Designing a nanobody against a DNA polymerase beta domain protein from Thermoprotei

The surface this nanobody comes to cover spans parts of two helices, a loop and a strand near the C-terminus of the target, a DNA polymerase beta domain protein region from Thermoprotei. All structures here are computed, and every effect comes from comparing predicted interfaces rather than from measurement.

Target sequence: MVDSRLKLLREWKKVVQVFASIVKMLYPESEVYLFGGAAEKRLTVLSDIDVMVVLRERVTPEKRVEVIARIWETLEKAGIPPYYPLEIHVVDPKTLEEYKRRGAKLIKLA

Starting nanobody: QVQLVESGGGLVQAGGSLRLSCAASGSLSGVLYMGWYRQAPGKQRELVAAIIIGGSIDYADSVKGRFTLSRDNAKNTVYLQMNSLKPEDTAVYYCNVGTINTYWGQGTQVTVSS

Predicted starting complex, target first:
Amino acid sequence: MVDSRLKLLREWKKVVQVFASIVKMLYPESEVYLFGGAAEKRLTVLSDIDVMVVLRERVTPEKRVEVIARIWETLEKAGIPPYYPLEIHVVDPKTLEEYKRRGAKLIKLA
Amino acid sequence: QVQLVESGGGLVQAGGSLRLSCAASGSLSGVLYMGWYRQAPGKQRELVAAIIIGGSIDYADSVKGRFTLSRDNAKNTVYLQMNSLKPEDTAVYYCNVGTINTYWGQGTQVTVSS
Repeated sequence: MVDSRLKLLREWKKVVQVFASIVKMLYPESEVYLFGGAAEKRLTVLSDIDVMVVLRERVTPEKRVEVIARIWETLEKAGIPPYYPLEIHVVDPKTLEEYKRRGAKLIKLA
Repeated sequence: QVQLVESGGGLVQAGGSLRLSCAASGSLSGVLYMGWYRQAPGKQRELVAAIIIGGSIDYADSVKGRFTLSRDNAKNTVYLQMNSLKPEDTAVYYCNVGTINTYWGQGTQVTVSS
């Protein structure tokens, strides 16, 4: 278990690049960020990789579920296993600005 | 760098067909997807069809069954066969290639008259 998760995390930078490209494919006017432990260089074997998708529209709970499901379906088609430790946050621009105002480290991926 | 050359747009009556072509050249290693987007006046650009690394094709719901995306690997070209065209398909159509960067064509106008 630990060895398998460590192997998955070794390729996380490549996976994050694939993620960002897939999100831009599906939602070309979105912005994509890395944040959390990966952005702050503090990943552990138990970490999820936090990624943020910023849509240009208001994000309802129903829209968030729809978008996350569409992204995972497409990532799987691109060869990323559904158990890969990505935590996808779908937000609107107001929420992005709140993260910035509170000093979160955000790395723009796309 | 990736260069994209689009062709095949034009004016067609509803129910007609058009075939769009996009030839890609340059540094094509690392391509994750190639496809077509469209933008109607006053609307956001939307995905029409894209072929994803691994061979799967993702179509917008509005075009399923009417549009077919295909690829000629020898020519690094993707084609969008558009059948049963509707006035709602009127838009500028853009070729797009995704690597770690995003590359866009100049766009080709498709106009479907009723």

Numbering is sequential along each chain, without an antibody scheme. Mutations are always in the nanobody, and each mutant is built on the running best and compared with it. At first that is the starting design, which the modelling cannot place reliably on the target.

1. Do L32F and Y33D in CDR1, with D58L in CDR2, leave affinity intact? Prediction: No, affinity drops. Neither this mutant nor the start settles into a trustworthy pose, so contacts cannot explain the drop, and no single mutation can be blamed.

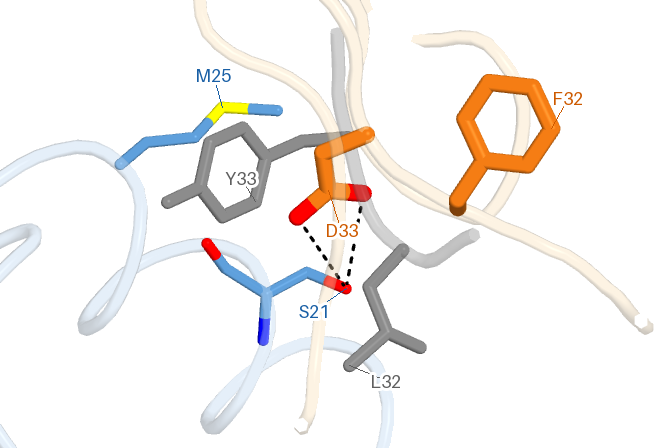
Y33D and L32F near target S21 and M25, with the old binder laid onto the new pose, old side chains gray, new ones orange and target residues blue. The close-ups each come from a single predicted structure, whose polar contacts are dashed; a bond that most other predictions lack is treated as absent in the text.

2. How does Y33A alone compare with the running best? Prediction: It probably underperforms. An aromatic ring in CDR1 shrinks to a methyl group, but with the placement still uncertain, the loss cannot be traced to a contact.

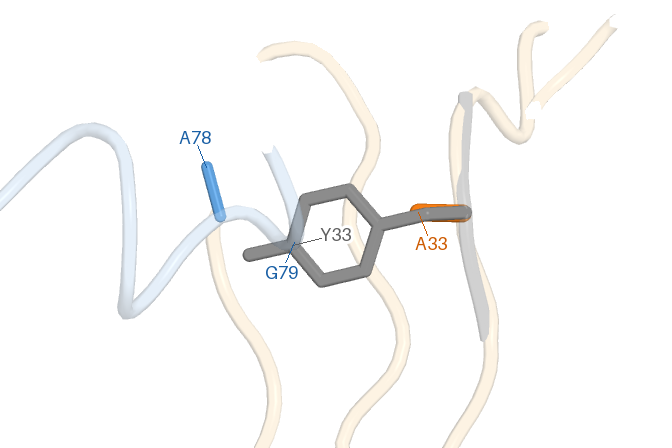
Y33A near target A78 and G79, with the old binder laid onto the new pose.

3. Would L32M compromise the nanobody's hold? Prediction: Yes, it likely would. Methionine keeps this CDR1 position hydrophobic while trading a branched side chain for a flexible one. There is still no dependable pose to supply a reason.

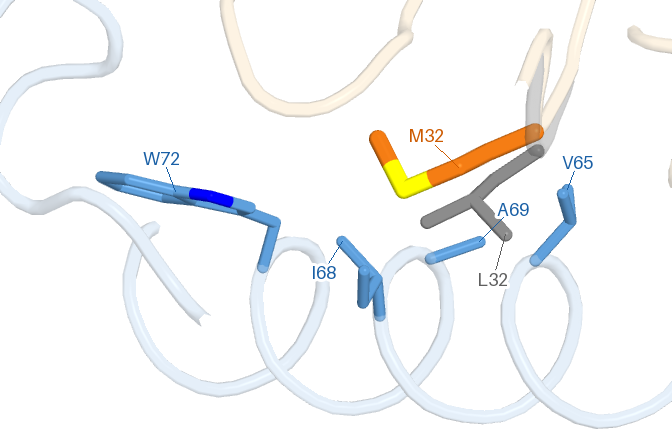
L32M near target V65, I68, A69 and W72, with the old binder laid onto the new pose.

4. Does I52D compromise binding relative to the running best? Prediction: Yes, it does. Aspartate puts a charge on a hydrophobic CDR2 position. Burying a charge is generally costly, though the pose is too uncertain to show that happening here.

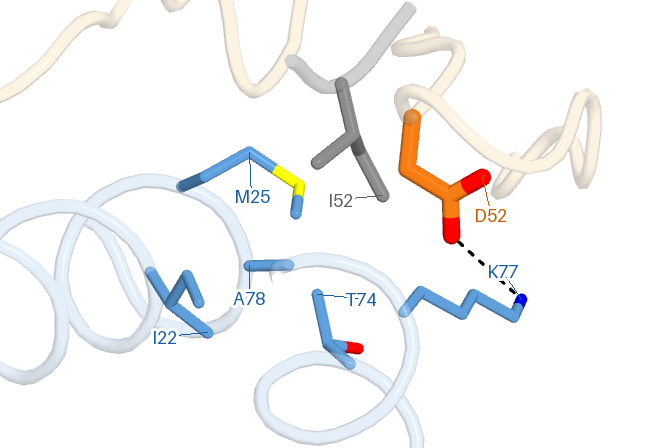
I52D with target I22, M25, T74, K77 and A78.

5. Does I52F strengthen the hold? Prediction: No, binding stays roughly where it was. A pose does emerge, with the new ring against M25, T74 and K77 on the target's two helices, but the mutation is not carried forward.

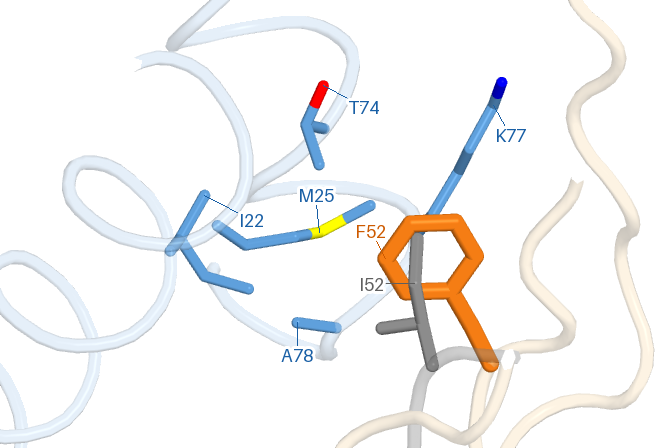
I52F with target I22, M25, T74, K77 and A78.

6. What is the call on I53W: keep, cut or indifferent? Prediction: Indifferent; binding is flat. The large CDR2 tryptophan finds no consistent partner on the target, which may be why its bulk adds nothing. The start remains the running best.

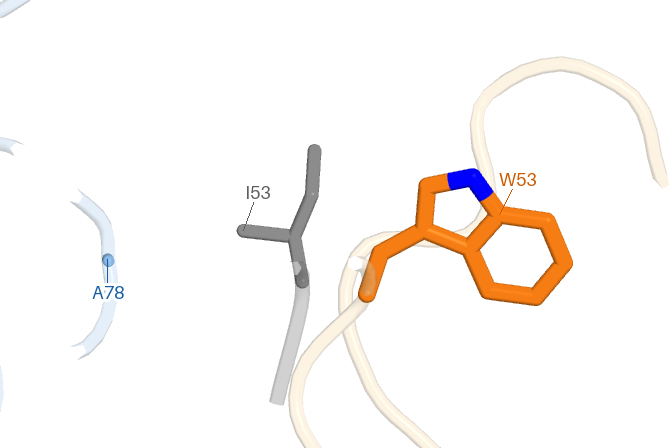
I53W with target A78.

7. Does S56I leave affinity intact? Prediction: It does more than that; affinity increases. Where the start has no reliable placement, this mutant rests its new CDR2 isoleucine on target A78. A hydrophobic side chain plausibly suits that exposed methyl better than serine does. S56I joins the running best.

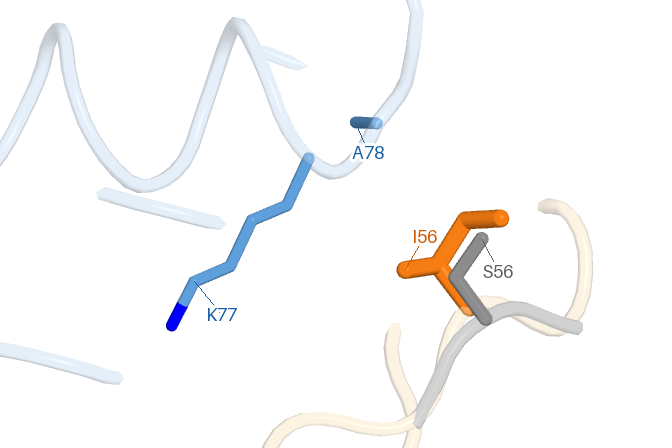
S56I near target K77 and A78, with the old binder laid onto the new pose.

8. How does D58M compare with the running best? Prediction: It probably outperforms it by a wide margin. The CDR2 aspartate touches target M25 and forms a salt bridge with K77. Methionine gives up the bridge and lies across target M25, T74, K77 and A78. Nanobody I53 also gains a backbone hydrogen bond to target S21, while I52 loses touch with that serine. Nonpolar packing across both helices appears to be worth more than the charge pair. D58M is carried forward.

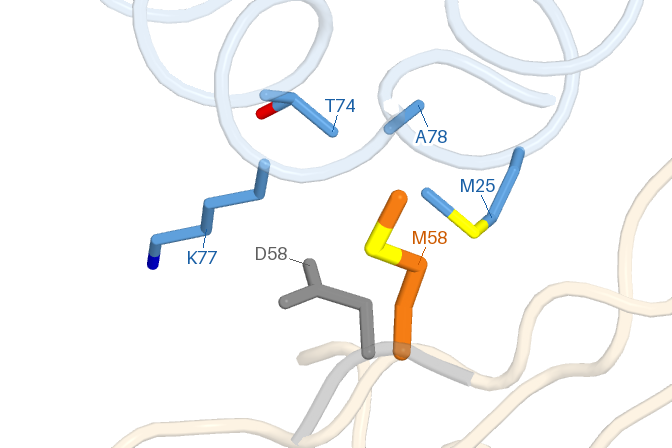
D58M with target M25, T74, K77 and A78.

9. Would G55V compromise the hold? Prediction: Yes, most likely. Neither residue steadily touches the target, yet nanobody L32 loses target K24, I52 loses target I22, and I53 loses its hydrogen bond to target S21. Glycine may permit a CDR2 shape that valine disturbs in this sequence.

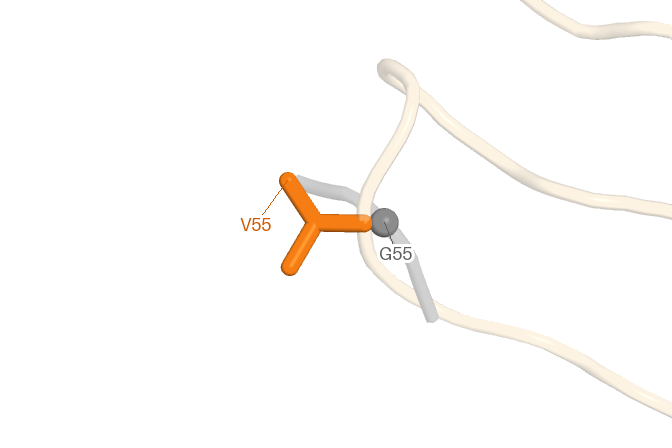
G55V, with no target residue close enough to be drawn.

10. Do I52V, G55V and I100E together compromise binding? Prediction: Yes, they do. V52 keeps target M25 but swaps I22 for S21, and V55 finds no steady partner. In CDR3, I100 lies against target K108 and A110, whereas glutamate only grazes target K24. Nanobody L32 and I53 lose their backbone hydrogen bonds to target S21, and M58 leaves target A78. Any of the mutations could contribute.

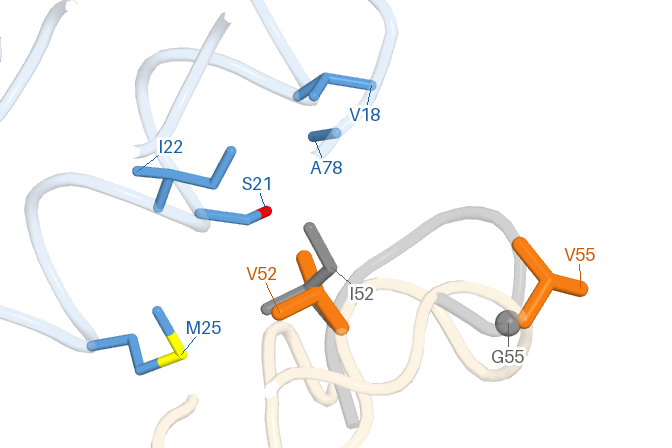
I52V and G55V with target V18, S21, I22, M25 and A78.

11. Do L28I, G30S and Y33A, all in CDR1, strengthen the hold? Prediction: Yes, binding strengthens. Positions 28 and 30 make no lasting target contact before or after. Y33 packs against target K24 and M25 and hydrogen-bonds to the K24 backbone; alanine keeps only M25. Nanobody T102 gains a hydrogen bond to target K24 and I52 regains target S21, while L32 loses target K24 and M58 loses target A78. Removing the ring may let the interface resettle, but Y33A alone is unfavorable in the starting design, so the credit stays with the group. All three enter the running best.

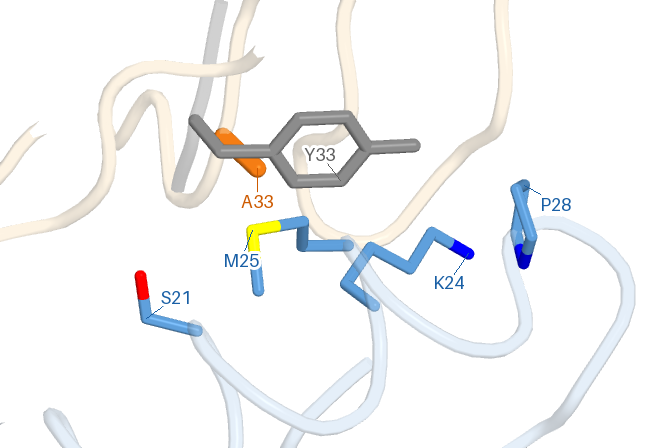
Y33A with target S21, K24, M25 and P28.

12. Keep, cut or indifferent on A33L, I100M and T102L? Prediction: Cut; binding worsens. L33 adds target K24 to M25, and M100 exchanges target A110 for L109. L102, in CDR3, still touches target P28 but lacks threonine's hydrogen bonds to K24 and the P28 backbone. Nanobody W104 loses its hydrogen bond to target E29 and I52 loses target S21, though M58 regains target A78. The lost polar contacts may outweigh the added packing, but no mutation is isolated.

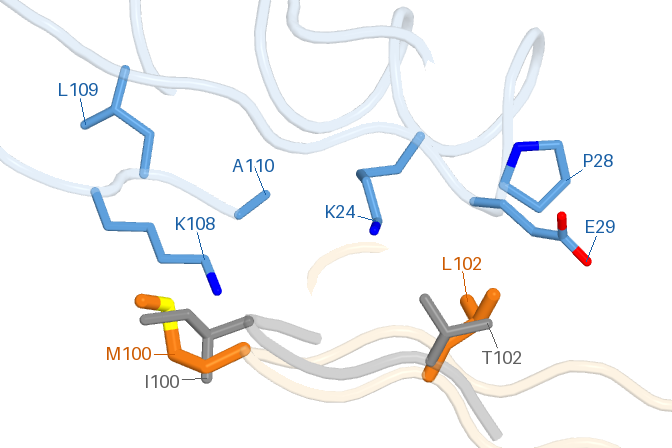
I100M and T102L with target K24, P28, E29, K108, L109 and A110.

13. Does G55V leave the affinity of the current running best intact? Prediction: No, affinity drops sharply. Valine again makes no steady contact. Nanobody I53 loses its backbone hydrogen bond to target S21, and I56 gives up target A78 as M58 picks it up. The repeated loss at S21 suggests an indirect effect through the loop.

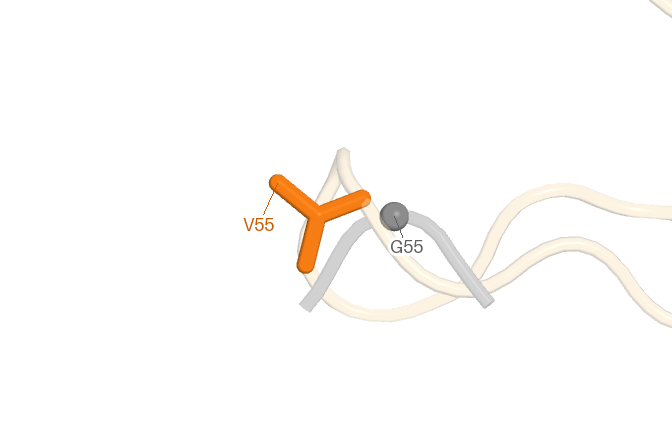
G55V, with no target residue near enough to be shown.

14. How does G55V combined with I52V and I53P compare with the running best? Prediction: It probably matches it. V52 retains target S21, I22 and M25. Proline loses isoleucine's packing on target Q17 and S21, along with the backbone hydrogen bond, but V55 now reaches target V18. Nanobody I56 shifts from target A78 to K77, and M58 adds target L26. A reshaped CDR2 may accommodate valine, so its cost seems to depend on its neighbors. The running best is unchanged.

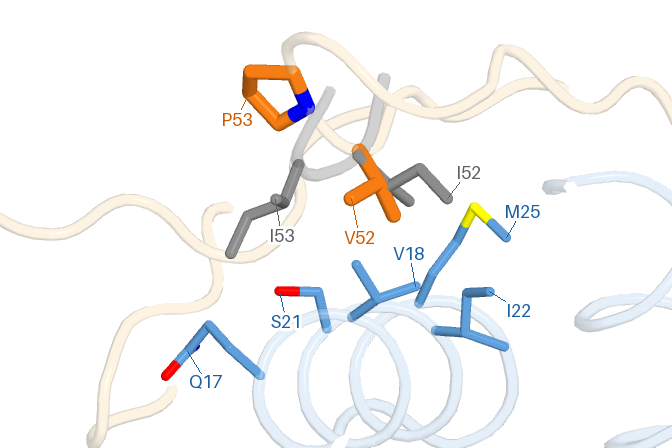
I52V and I53P with target Q17, V18, S21, I22 and M25.

15. Would G98A compromise the hold? Prediction: Unlikely; the hold probably stays the same. The CDR3 glycine just brushes target K24, and alanine packs against it, while nanobody A33 loses target M25. The changes may cancel, and the mutation is not adopted.

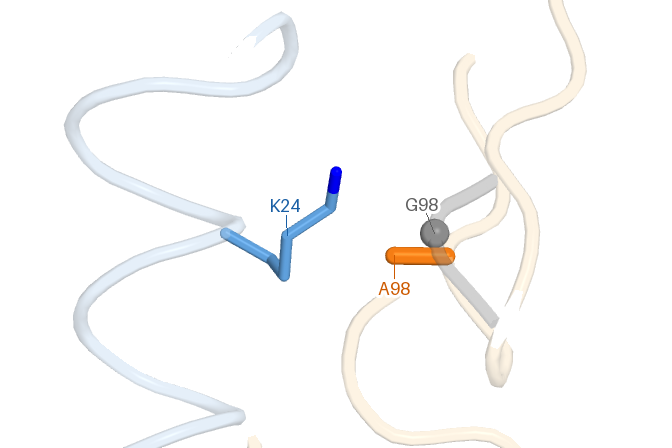
G98A with target K24.

16. Does L32I compromise binding relative to the running best? Prediction: Yes, severely. L32 packs against target S21 and A110 and forms a backbone hydrogen bond to S21. With isoleucine, the nanobody can no longer be placed reliably. Branching next to the backbone may spoil a fit that depends on leucine's shape.

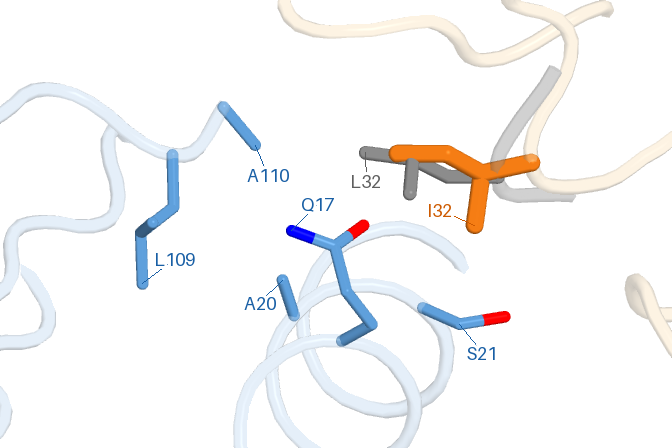
L32I laid onto the earlier design's pose, near target Q17, A20, S21, L109 and A110.

The best design overall is mutant 11, carrying L28I, G30S, Y33A, S56I and D58M. It has a confidently modelled interface and is predicted to bind far better than the start.

Final nanobody: QVQLVESGGGLVQAGGSLRLSCAASGSISSVLAMGWYRQAPGKQRELVAAIIIGGIIMYADSVKGRFTLSRDNAKNTVYLQMNSLKPEDTAVYYCNVGTINTYWGQGTQVTVSS

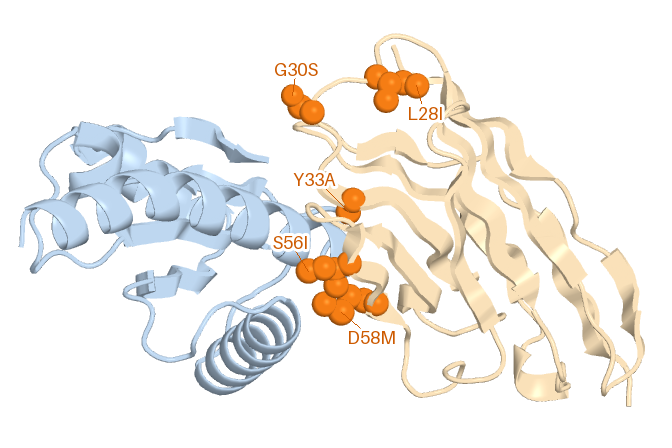
The whole final complex, with the target pale blue, the nanobody pale orange and side chains that differ from the start as orange spheres.

The predictions favor a nonpolar cover for the target's helices. Target M25 is the hub, surrounded by nanobody A33, L47, A50, I52 and M58, with Y37 hydrogen-bonding to its backbone. On the second helix, they favor methionine at nanobody position 58, against target T74 and K77, and isoleucine at 56, against target A78.

Around this core, the favored design keeps L32 and I53, whose backbones hydrogen-bond to target S21, and hydrophobic I100 against target K108 and A110. Along the target's K24, P28 and E29, it uses side chains that can hydrogen-bond, T102 and W104.

The predictions argue against aspartate at nanobody positions 52 and 58, even where the latter forms a salt bridge. They also disfavor replacing L32, even with its isomer, and putting valine at 55 with the rest of CDR2 unchanged.